Side-chain swaps in a minibinder against FliH

The starting design was an 84-residue minibinder whose two helices lay along a helical stretch of the Bacillaceae flagellar assembly protein FliH. All structures and binding outcomes described here were computed, not measured.

Target sequence: MSSKIFKSASIPPVIEAKFLVARKRGNGDSIHSGQSGEDLLQQAEQQAATILQQVNEQILLEKEKAAAELASWQQTEQEKVAAELEGIKLQGWNEGYEIGMQQAVTEYSAKIQLAEEILAKAYMEKKEIIYEAEPFVIELSVQMAAKIIQKELETKPEVLIEMIKQNLVYSNERSMISICVSPEDFTFVQNQRKQLLEVLEGQIEVKILPEHSIEKGGCVIRTSYGSIDARIDVQLKEIKQALLKRLRDDSYEENAGD

Starting binder: SNDLDDRALSKLFSAYADVVEEVQEEAEDEENELIKELLEAINEGDKEKIEETLEKLRKLWRKPLFKIMSDFRDALEEVYDNSS

In silico complex, binder last:
């Protein structure tokens, strides 16, 4: 053990003072009758040694008790800190998980909305591309029909006669009908006058007239009630407008839901 | 306004519808693949890829019109060249 036991304030002052007084009295003057002075000194020294031993033992026990209490307190504090740290870690993990989940939901919702907007615009563009093409195809179709009809009239001139006959059926005239044709078709139609008369009942007079404003293959039937315009360009224009109107009506039904 | 003109235009309109339907059916797999690419580009946030894929879709949707125009021009040239 260290020398601090004898140099510290751990020895009570009263015990130390009694020890010092006993030494002063035994240093040569304490020899009296009864017992020798040396015997009394030896008893005092042995009692002092016993007291010192007991004090030292008590000091060691108190140090051991204090060290055990400190170790127990340190262990308890370490356990408290460890439990608190574990609770903080769990709370941090739970809070991080909740924040991460909310951010993921928000980010995915934004991406889904963006995708819906882009797709909706893309499909609107698809509709616009298709609808822009339909009037153009109708125009090409009418131009092709015009060329086919002209070619057929060049190779089968009787088609003009059949066309004139069909338009005569719609006439309600009772006296005179003027059939106006191109100058190029005039001779041919004039030679077919008997066929035209066969469609008409009664004594209806038919005049066939050349007219420069009428292109080859066209006719205009004039009566006292009005005119039937069977010119090919006029008929194709009417068909074109009817097809465009039908297309518009179909498009209107799709848009009327909005 | 005679029956012959109505039949010719009806047949032509039906042929147009058939060409459009045929081209759209042939393009259906390609359109679906481009839509998948578009959705992937949106998910990645790649703005250049989004626009590039949209342009491919626009070109795909225009194919029926270009095919009809090409076939119509070729038919007209054949009629004129052979008839002249």
């Amino acid at each position: 053990m260290s020398s601090k036991i004898f140099k510290s304030a751990s020895i009570p002052p009263v015990i130390e003072a009694k020890f010092l007084v006993a030494r002063k009295r035994g240093n040569g003057d304490s020899i009296h009758s009864g017992q020798s002075g040396e015997d009394l000194l030896q008893q005092a020294e042995q009692q002092a040694a016993t007291i010192l031993q007991q004090v030292n033992e008590q000091i060691l026990l108190e140090k051991e008790k204090a060290a055990a209490e400190l170790a127990s307190w340190q262990q308890t504090e370490q356990e408290k800190v460890a439990a608190e740290l574990e609770g903080i870690k769990l709370q941090g993990w739970n809070e991080g998980y909740e924040i991460g989940m909310q951010q993921a939901v928000t980010e995915y919702s934004a991406k889904i909305q963006l995708a819906e907007e882009i797709l909706a615009k893309a499909y609107m563009e698809k509709k616009e591309i298709i609808y822009e093409a339909e009037p153009f195809v109708i125009e090409l179709s009418v131009q092709m029909a015009a060329k086919i009809i002209q070619k057929e009239l060049e190779t089968k001139p009787e088609v003009l006669i059949e066309m004139i006959k069909q338009n005569l059926v719609y006439s309600n005239e009772r006296s005179m009908i003027s059939i106006c044709v191109s100058p190029e078709d005039f001779t041919f139609v004039q030679n077919q006058r008997k066929q035209l008369l066969e469609v008409l009942e009664g004594q209806i007079e038919v005049k066939i007239l050349p007219e420069h404003s009428i292109e080859k293959g066209g006719c205009v039937i004039r009566t006292s009630y009005g005119s039937i315009d069977a010119r090919i360009d006029v008929q194709l224009k009417e068909i074109k407008q009817a097809l465009l109107k039908r297309l518009r009506d179909d498009s209107y039904e799709e848009n009327a839901g909005d | 306004s005679n029956d012959l003109d109505d039949r010719a235009l009806s047949k032509l309109f039906s042929a147009y519808a058939d060409v459009v339907e045929e081209v759209q059916e042939e393009a259906e797999d390609e359109e679906n693949e481009l839509i998948k690419e578009l959705l992937e580009a949106i998910n990645e946030g790649d703005k250049e890829k989004i626009e590039e894929t949209l342009e491919k879709l626009r070109k795909l949707w225009r194919k029926p019109l270009f095919k009809i125009m090409s076939d119509f021009r070729d038919a007209l040239e054949e009629v004129y060249d052979n008839s002249s």

The interface ran from target K111 to K147. Binder I35, L38, I42 and L54 covered a nonpolar patch around target I118, while binder E31 and R58 formed salt bridges with target K126 and E125. Each variant was made from the baseline, meaning the best design up to that point, and compared with it. All swaps were in the binder.

(1) L54I altered a second-helix leucine that rested on target I118. Introducing it decreased the predicted affinity, and the swap was dropped. Isoleucine only grazed I118, suggesting that branching nearer the backbone cost the reach this contact needed.

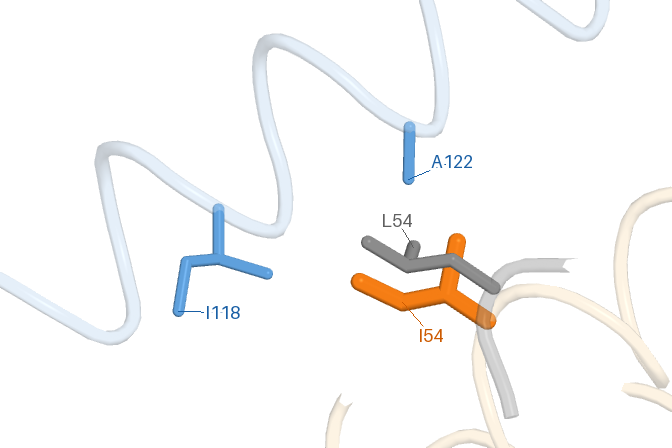
L54I beside target I118 and A122, with the old side chain gray, the new one orange and target residues blue. Throughout, dashed lines are the polar contacts of just the one model drawn; the discussion ignores those that don't recur across predictions.

(2) D5I replaced a first-helix aspartate that grazed target I239, and L76A shortened a second-helix leucine lying against target K147. Carrying both, the binder formed a far stronger predicted interaction and became the baseline. I5 nestled among target I149, I232, Q235 and L236, while A76 only brushed target L140 and M144. The pose shifted, with binder D3 hydrogen-bonding to target Q166 and binder L4 meeting target I149 and V159. Trading a charge for a hydrocarbon in a largely nonpolar site plausibly helped, although neither swap was tested alone.

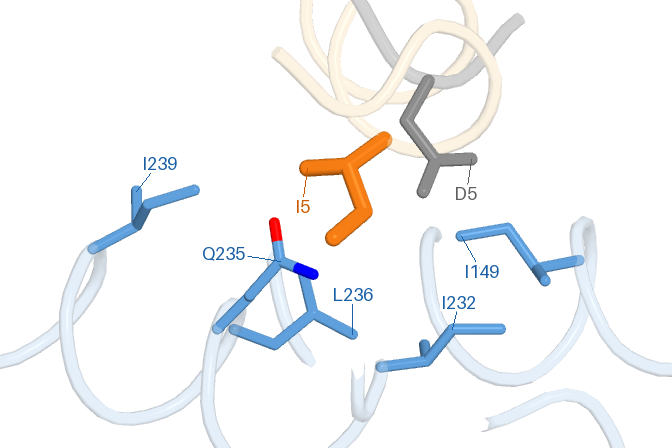
D5I with target I149, I232, Q235, L236 and I239.

(3) M69W enlarged a second-helix residue touching target A133 and F136. It likely disfavored complex formation and was not kept. Tryptophan retained only the F136 contact, perhaps because its rigid ring could not follow the surface as methionine did.

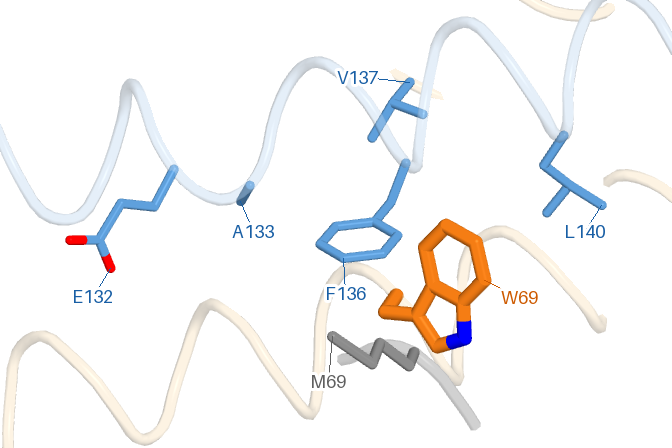
M69W with target E132, A133, F136, V137 and L140.

(4) F13N replaced a first-helix ring seated against target S141 and L243. Introducing it greatly decreased the predicted affinity, so F13 stayed. Asparagine made no lasting target contact, and the salt bridge from binder R62 to target E132 also disappeared. A small polar group presumably could not replace the ring's nonpolar surface.

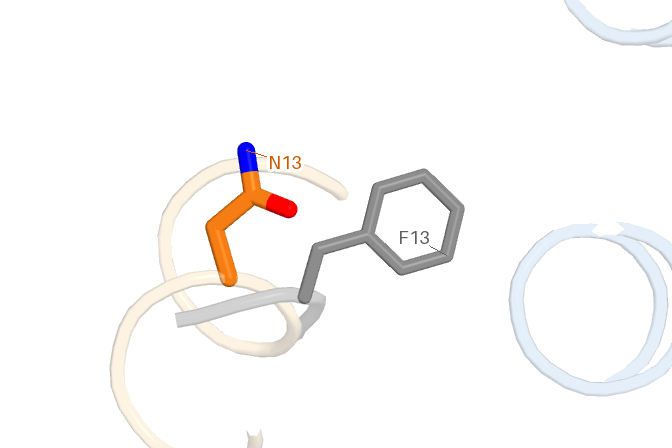
F13N, with the old binder laid onto the new pose and no target residue near enough to draw.

(5) M69G removed the side chain touching target A133 and F136. It came with Y80F, at a second-helix tyrosine that contacted target M144, K147, I148 and K151 and made a backbone hydrogen bond with K151. With both swaps, the modelled interaction was far weaker than that of the baseline, which was retained. The pose shifted, and neither new residue held a stable target contact. Glycine may also have loosened the helix, but this variant could not separate the two effects.

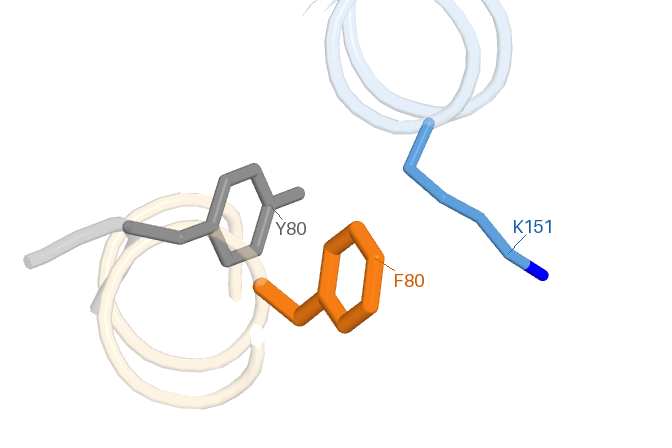
Y80F in the double swap, with target K151.

(6) I5V trimmed the isoleucine lodged among target I149, I232, Q235 and L236. It likely left complex formation about unaffected, and I5 was kept. Valine still reached I149 and L236, suggesting that a smaller nonpolar group sufficed, although hydrogen bonds at the binder's C-terminus also rearranged.

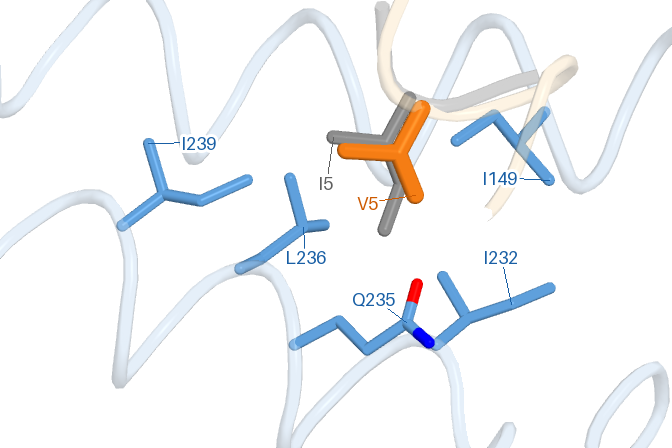
I5V with target I149, I232, Q235, L236 and I239.

(7) F72H changed a second-helix ring lying on target V137 and L140. Introducing it sharply decreased the computed affinity, and it was discarded. Histidine touched target L140 and M144 in a shifted pose, where binder F13 met target A44 and Q47, outside the original site. The more polar ring probably suited the hydrophobic surface around L140 poorly.

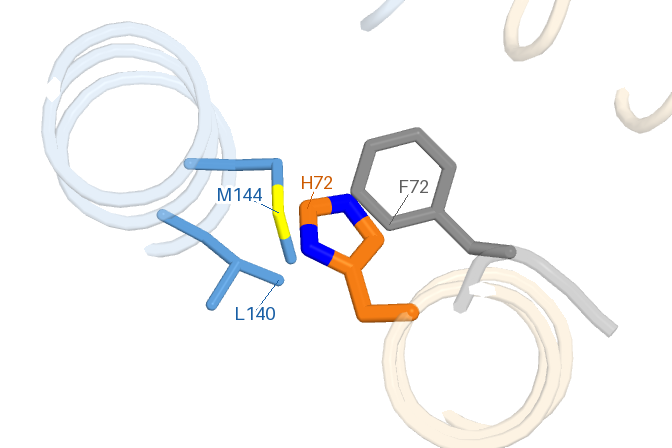
F72H with target L140 and M144.

(8) F72L put an aliphatic side chain in place of the same ring over target V137 and L140. Carrying it, the binder formed a far weaker predicted interaction than the baseline, so F72 remained. The pose again moved, and leucine, like histidine, exchanged V137 for target M144. Hydrophobicity alone therefore seemed insufficient without phenylalanine's size and shape.

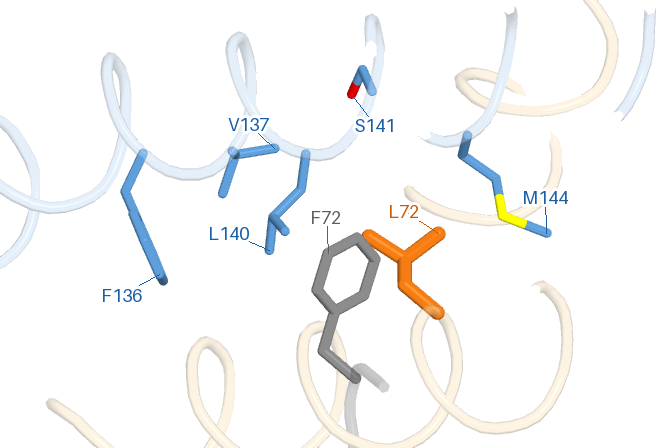
F72L with target F136, V137, L140, S141 and M144.

(9) Y80F, now alone, removed the hydroxyl from the tyrosine contacting target M144, K147, I148 and K151. It was predicted to strongly disfavor complex formation and was rejected. Phenylalanine touched only K147, and the hydrogen bond with K151 was gone, so the hydroxyl may have held the ring in place. This swap could have accounted for the loss in variant 5, leaving the effect of M69G unresolved.

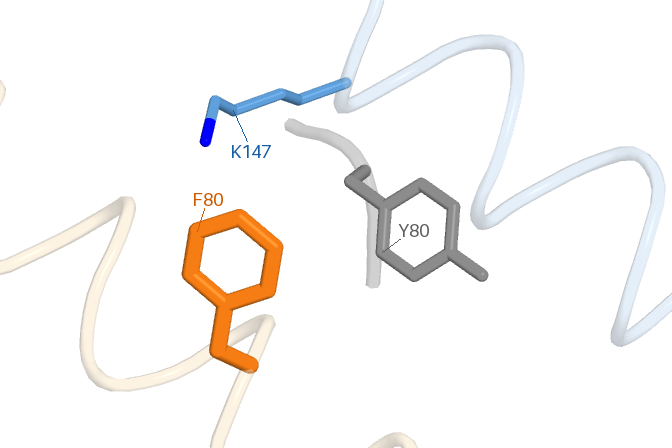
Y80F alone, with target K147.

(10) R62W replaced a second-helix arginine that lay against target I129 and paired with target E132, while F72Y added a hydroxyl to the ring on target V137 and L140. Introducing both decreased the predicted affinity, and neither was kept. W62 preserved the I129 contact without the salt bridge, whereas Y72 kept both contacts and hydrogen-bonded to target S141. The lost charge pair or the cost of burying a hydroxyl may have outweighed the new bond.

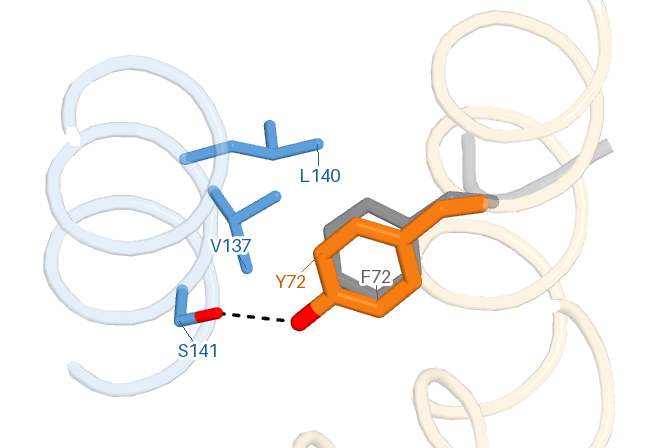
F72Y with target V137, L140 and S141.

(11) N2F changed an N-terminal loop residue that skimmed target M163, A230, I232 and Q235. With it, the modelled interaction was far weaker than that of the baseline, and N2 stayed. Phenylalanine settled against target M163, N167 and Q235, so local contacts did not explain the loss. Accommodating the ring may have forced the accompanying shift in pose.

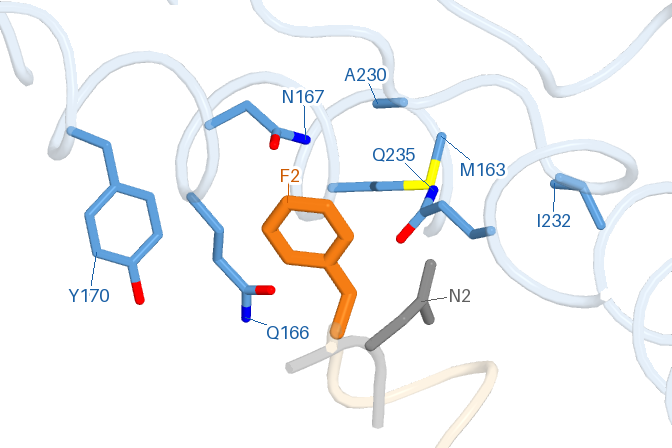
N2F with nearby target residues, including M163, N167 and Q235.

(12) R58Y replaced the second-helix arginine paired with target E125. It likely disfavored complex formation by a wide margin and was dropped. Tyrosine lay against target A122 and E125, but neutral packing apparently could not substitute for the salt bridge.

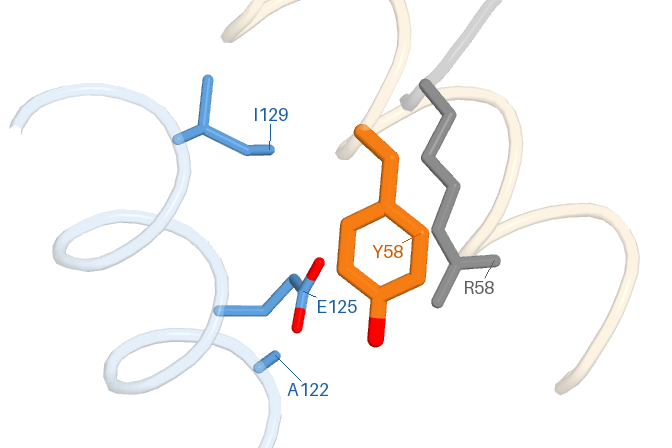
R58Y with target A122, E125 and I129.

(13) P64M replaced a second-helix proline that had no consistent target contact. Introducing it increased the predicted affinity, and this variant became the baseline. Methionine reached target I130, and as the pose shifted, binder I68 also met that residue while binder F13 gained target V137. The added nonpolar packing probably helped, and removing proline may have steadied the helix.

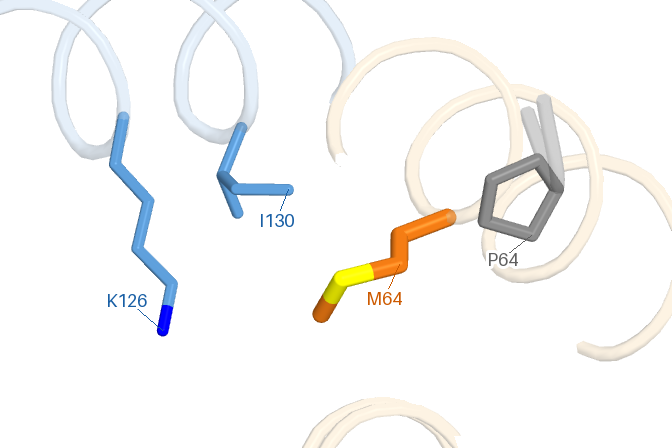
P64M with target K126 and I130.

(14) R73A truncated a second-helix arginine leaning on target L140. Carrying it, the binder formed a predicted interaction that roughly matched the baseline's, and the swap was not adopted. Alanine only brushed target F136 and L140, suggesting that the arginine's contact contributed little.

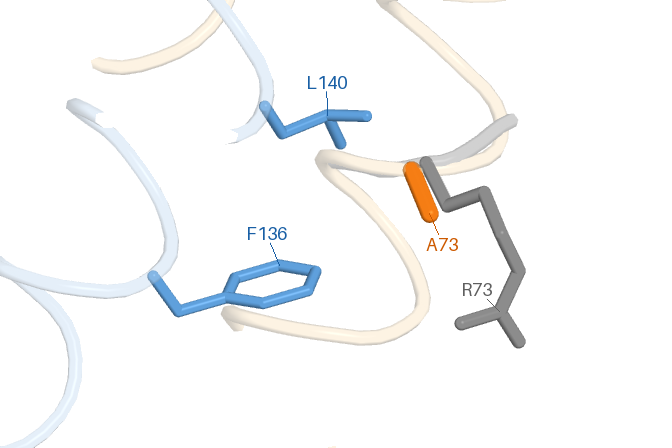
R73A with target F136 and L140.

(15) N43Q lengthened a first-helix residue that made a backbone hydrogen bond with target K111, and I50M altered a second-helix contact with target I118. Together they likely left complex formation essentially unaffected, and the baseline stood. Both new residues only grazed their partners, so this end of the interface appeared to tolerate some loosening.

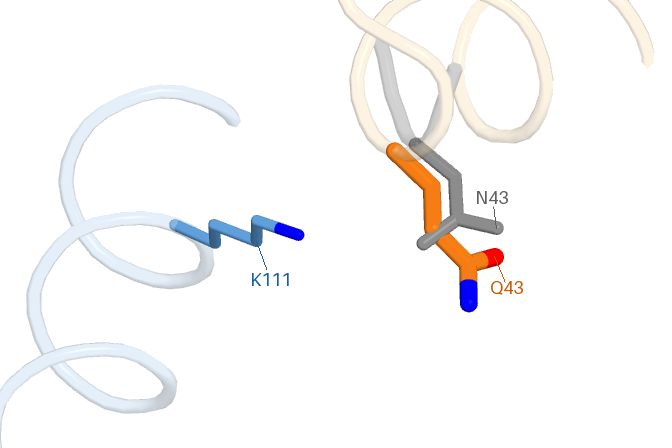
N43Q with target K111.

(16) L38M exchanged a first-helix leucine resting on target I118. Introducing it left the predicted affinity about unchanged, and L38 was kept. Methionine maintained the I118 contact and seemed an adequate nonpolar substitute, although binder I35 lost touch with target L119 and binder F13 with target V137.

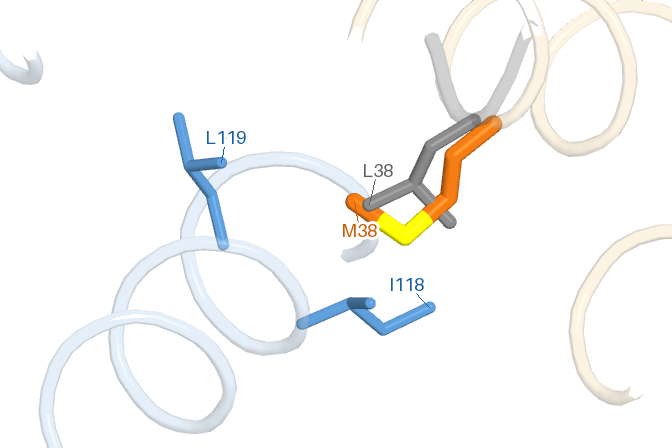
L38M with target I118 and L119.

The best design overall was variant 13, which carried D5I, P64M and L76A. It was predicted to bind far better than the starting design, and its interface was modelled with confidence.

Final binder: SNDLIDRALSKLFSAYADVVEEVQEEAEDEENELIKELLEAINEGDKEKIEETLEKLRKLWRKMLFKIMSDFRDAAEEVYDNSS

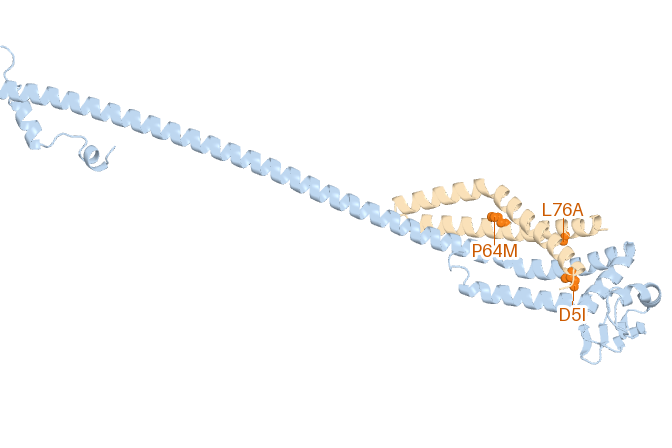
The final complex, with the target pale blue, the binder pale orange and side chains that differ from the start as orange spheres.

Against this target, the predictions favored a long nonpolar face secured by a few polar anchors. On the binder, that meant isoleucine or valine at position 5 against target I149 and L236 (tested only alongside A76), phenylalanine at 13 and 72 near target V137, leucine at 54 on target I118, and methionine at 64 and 69 along target I130 to F136. The best-supported polar anchors were binder R58, paired with target E125, and binder Y80, beside target K151. Evidence for binder R62 was less direct.

The predictions disfavored smaller side chains at binder positions 13 and 72, isoleucine at 54, bulky rings at 2 and 69, and loss of the charge at 58 or the hydroxyl at 80. Binder positions 38, 43, 50 and 73 accepted the swaps tried with little predicted change.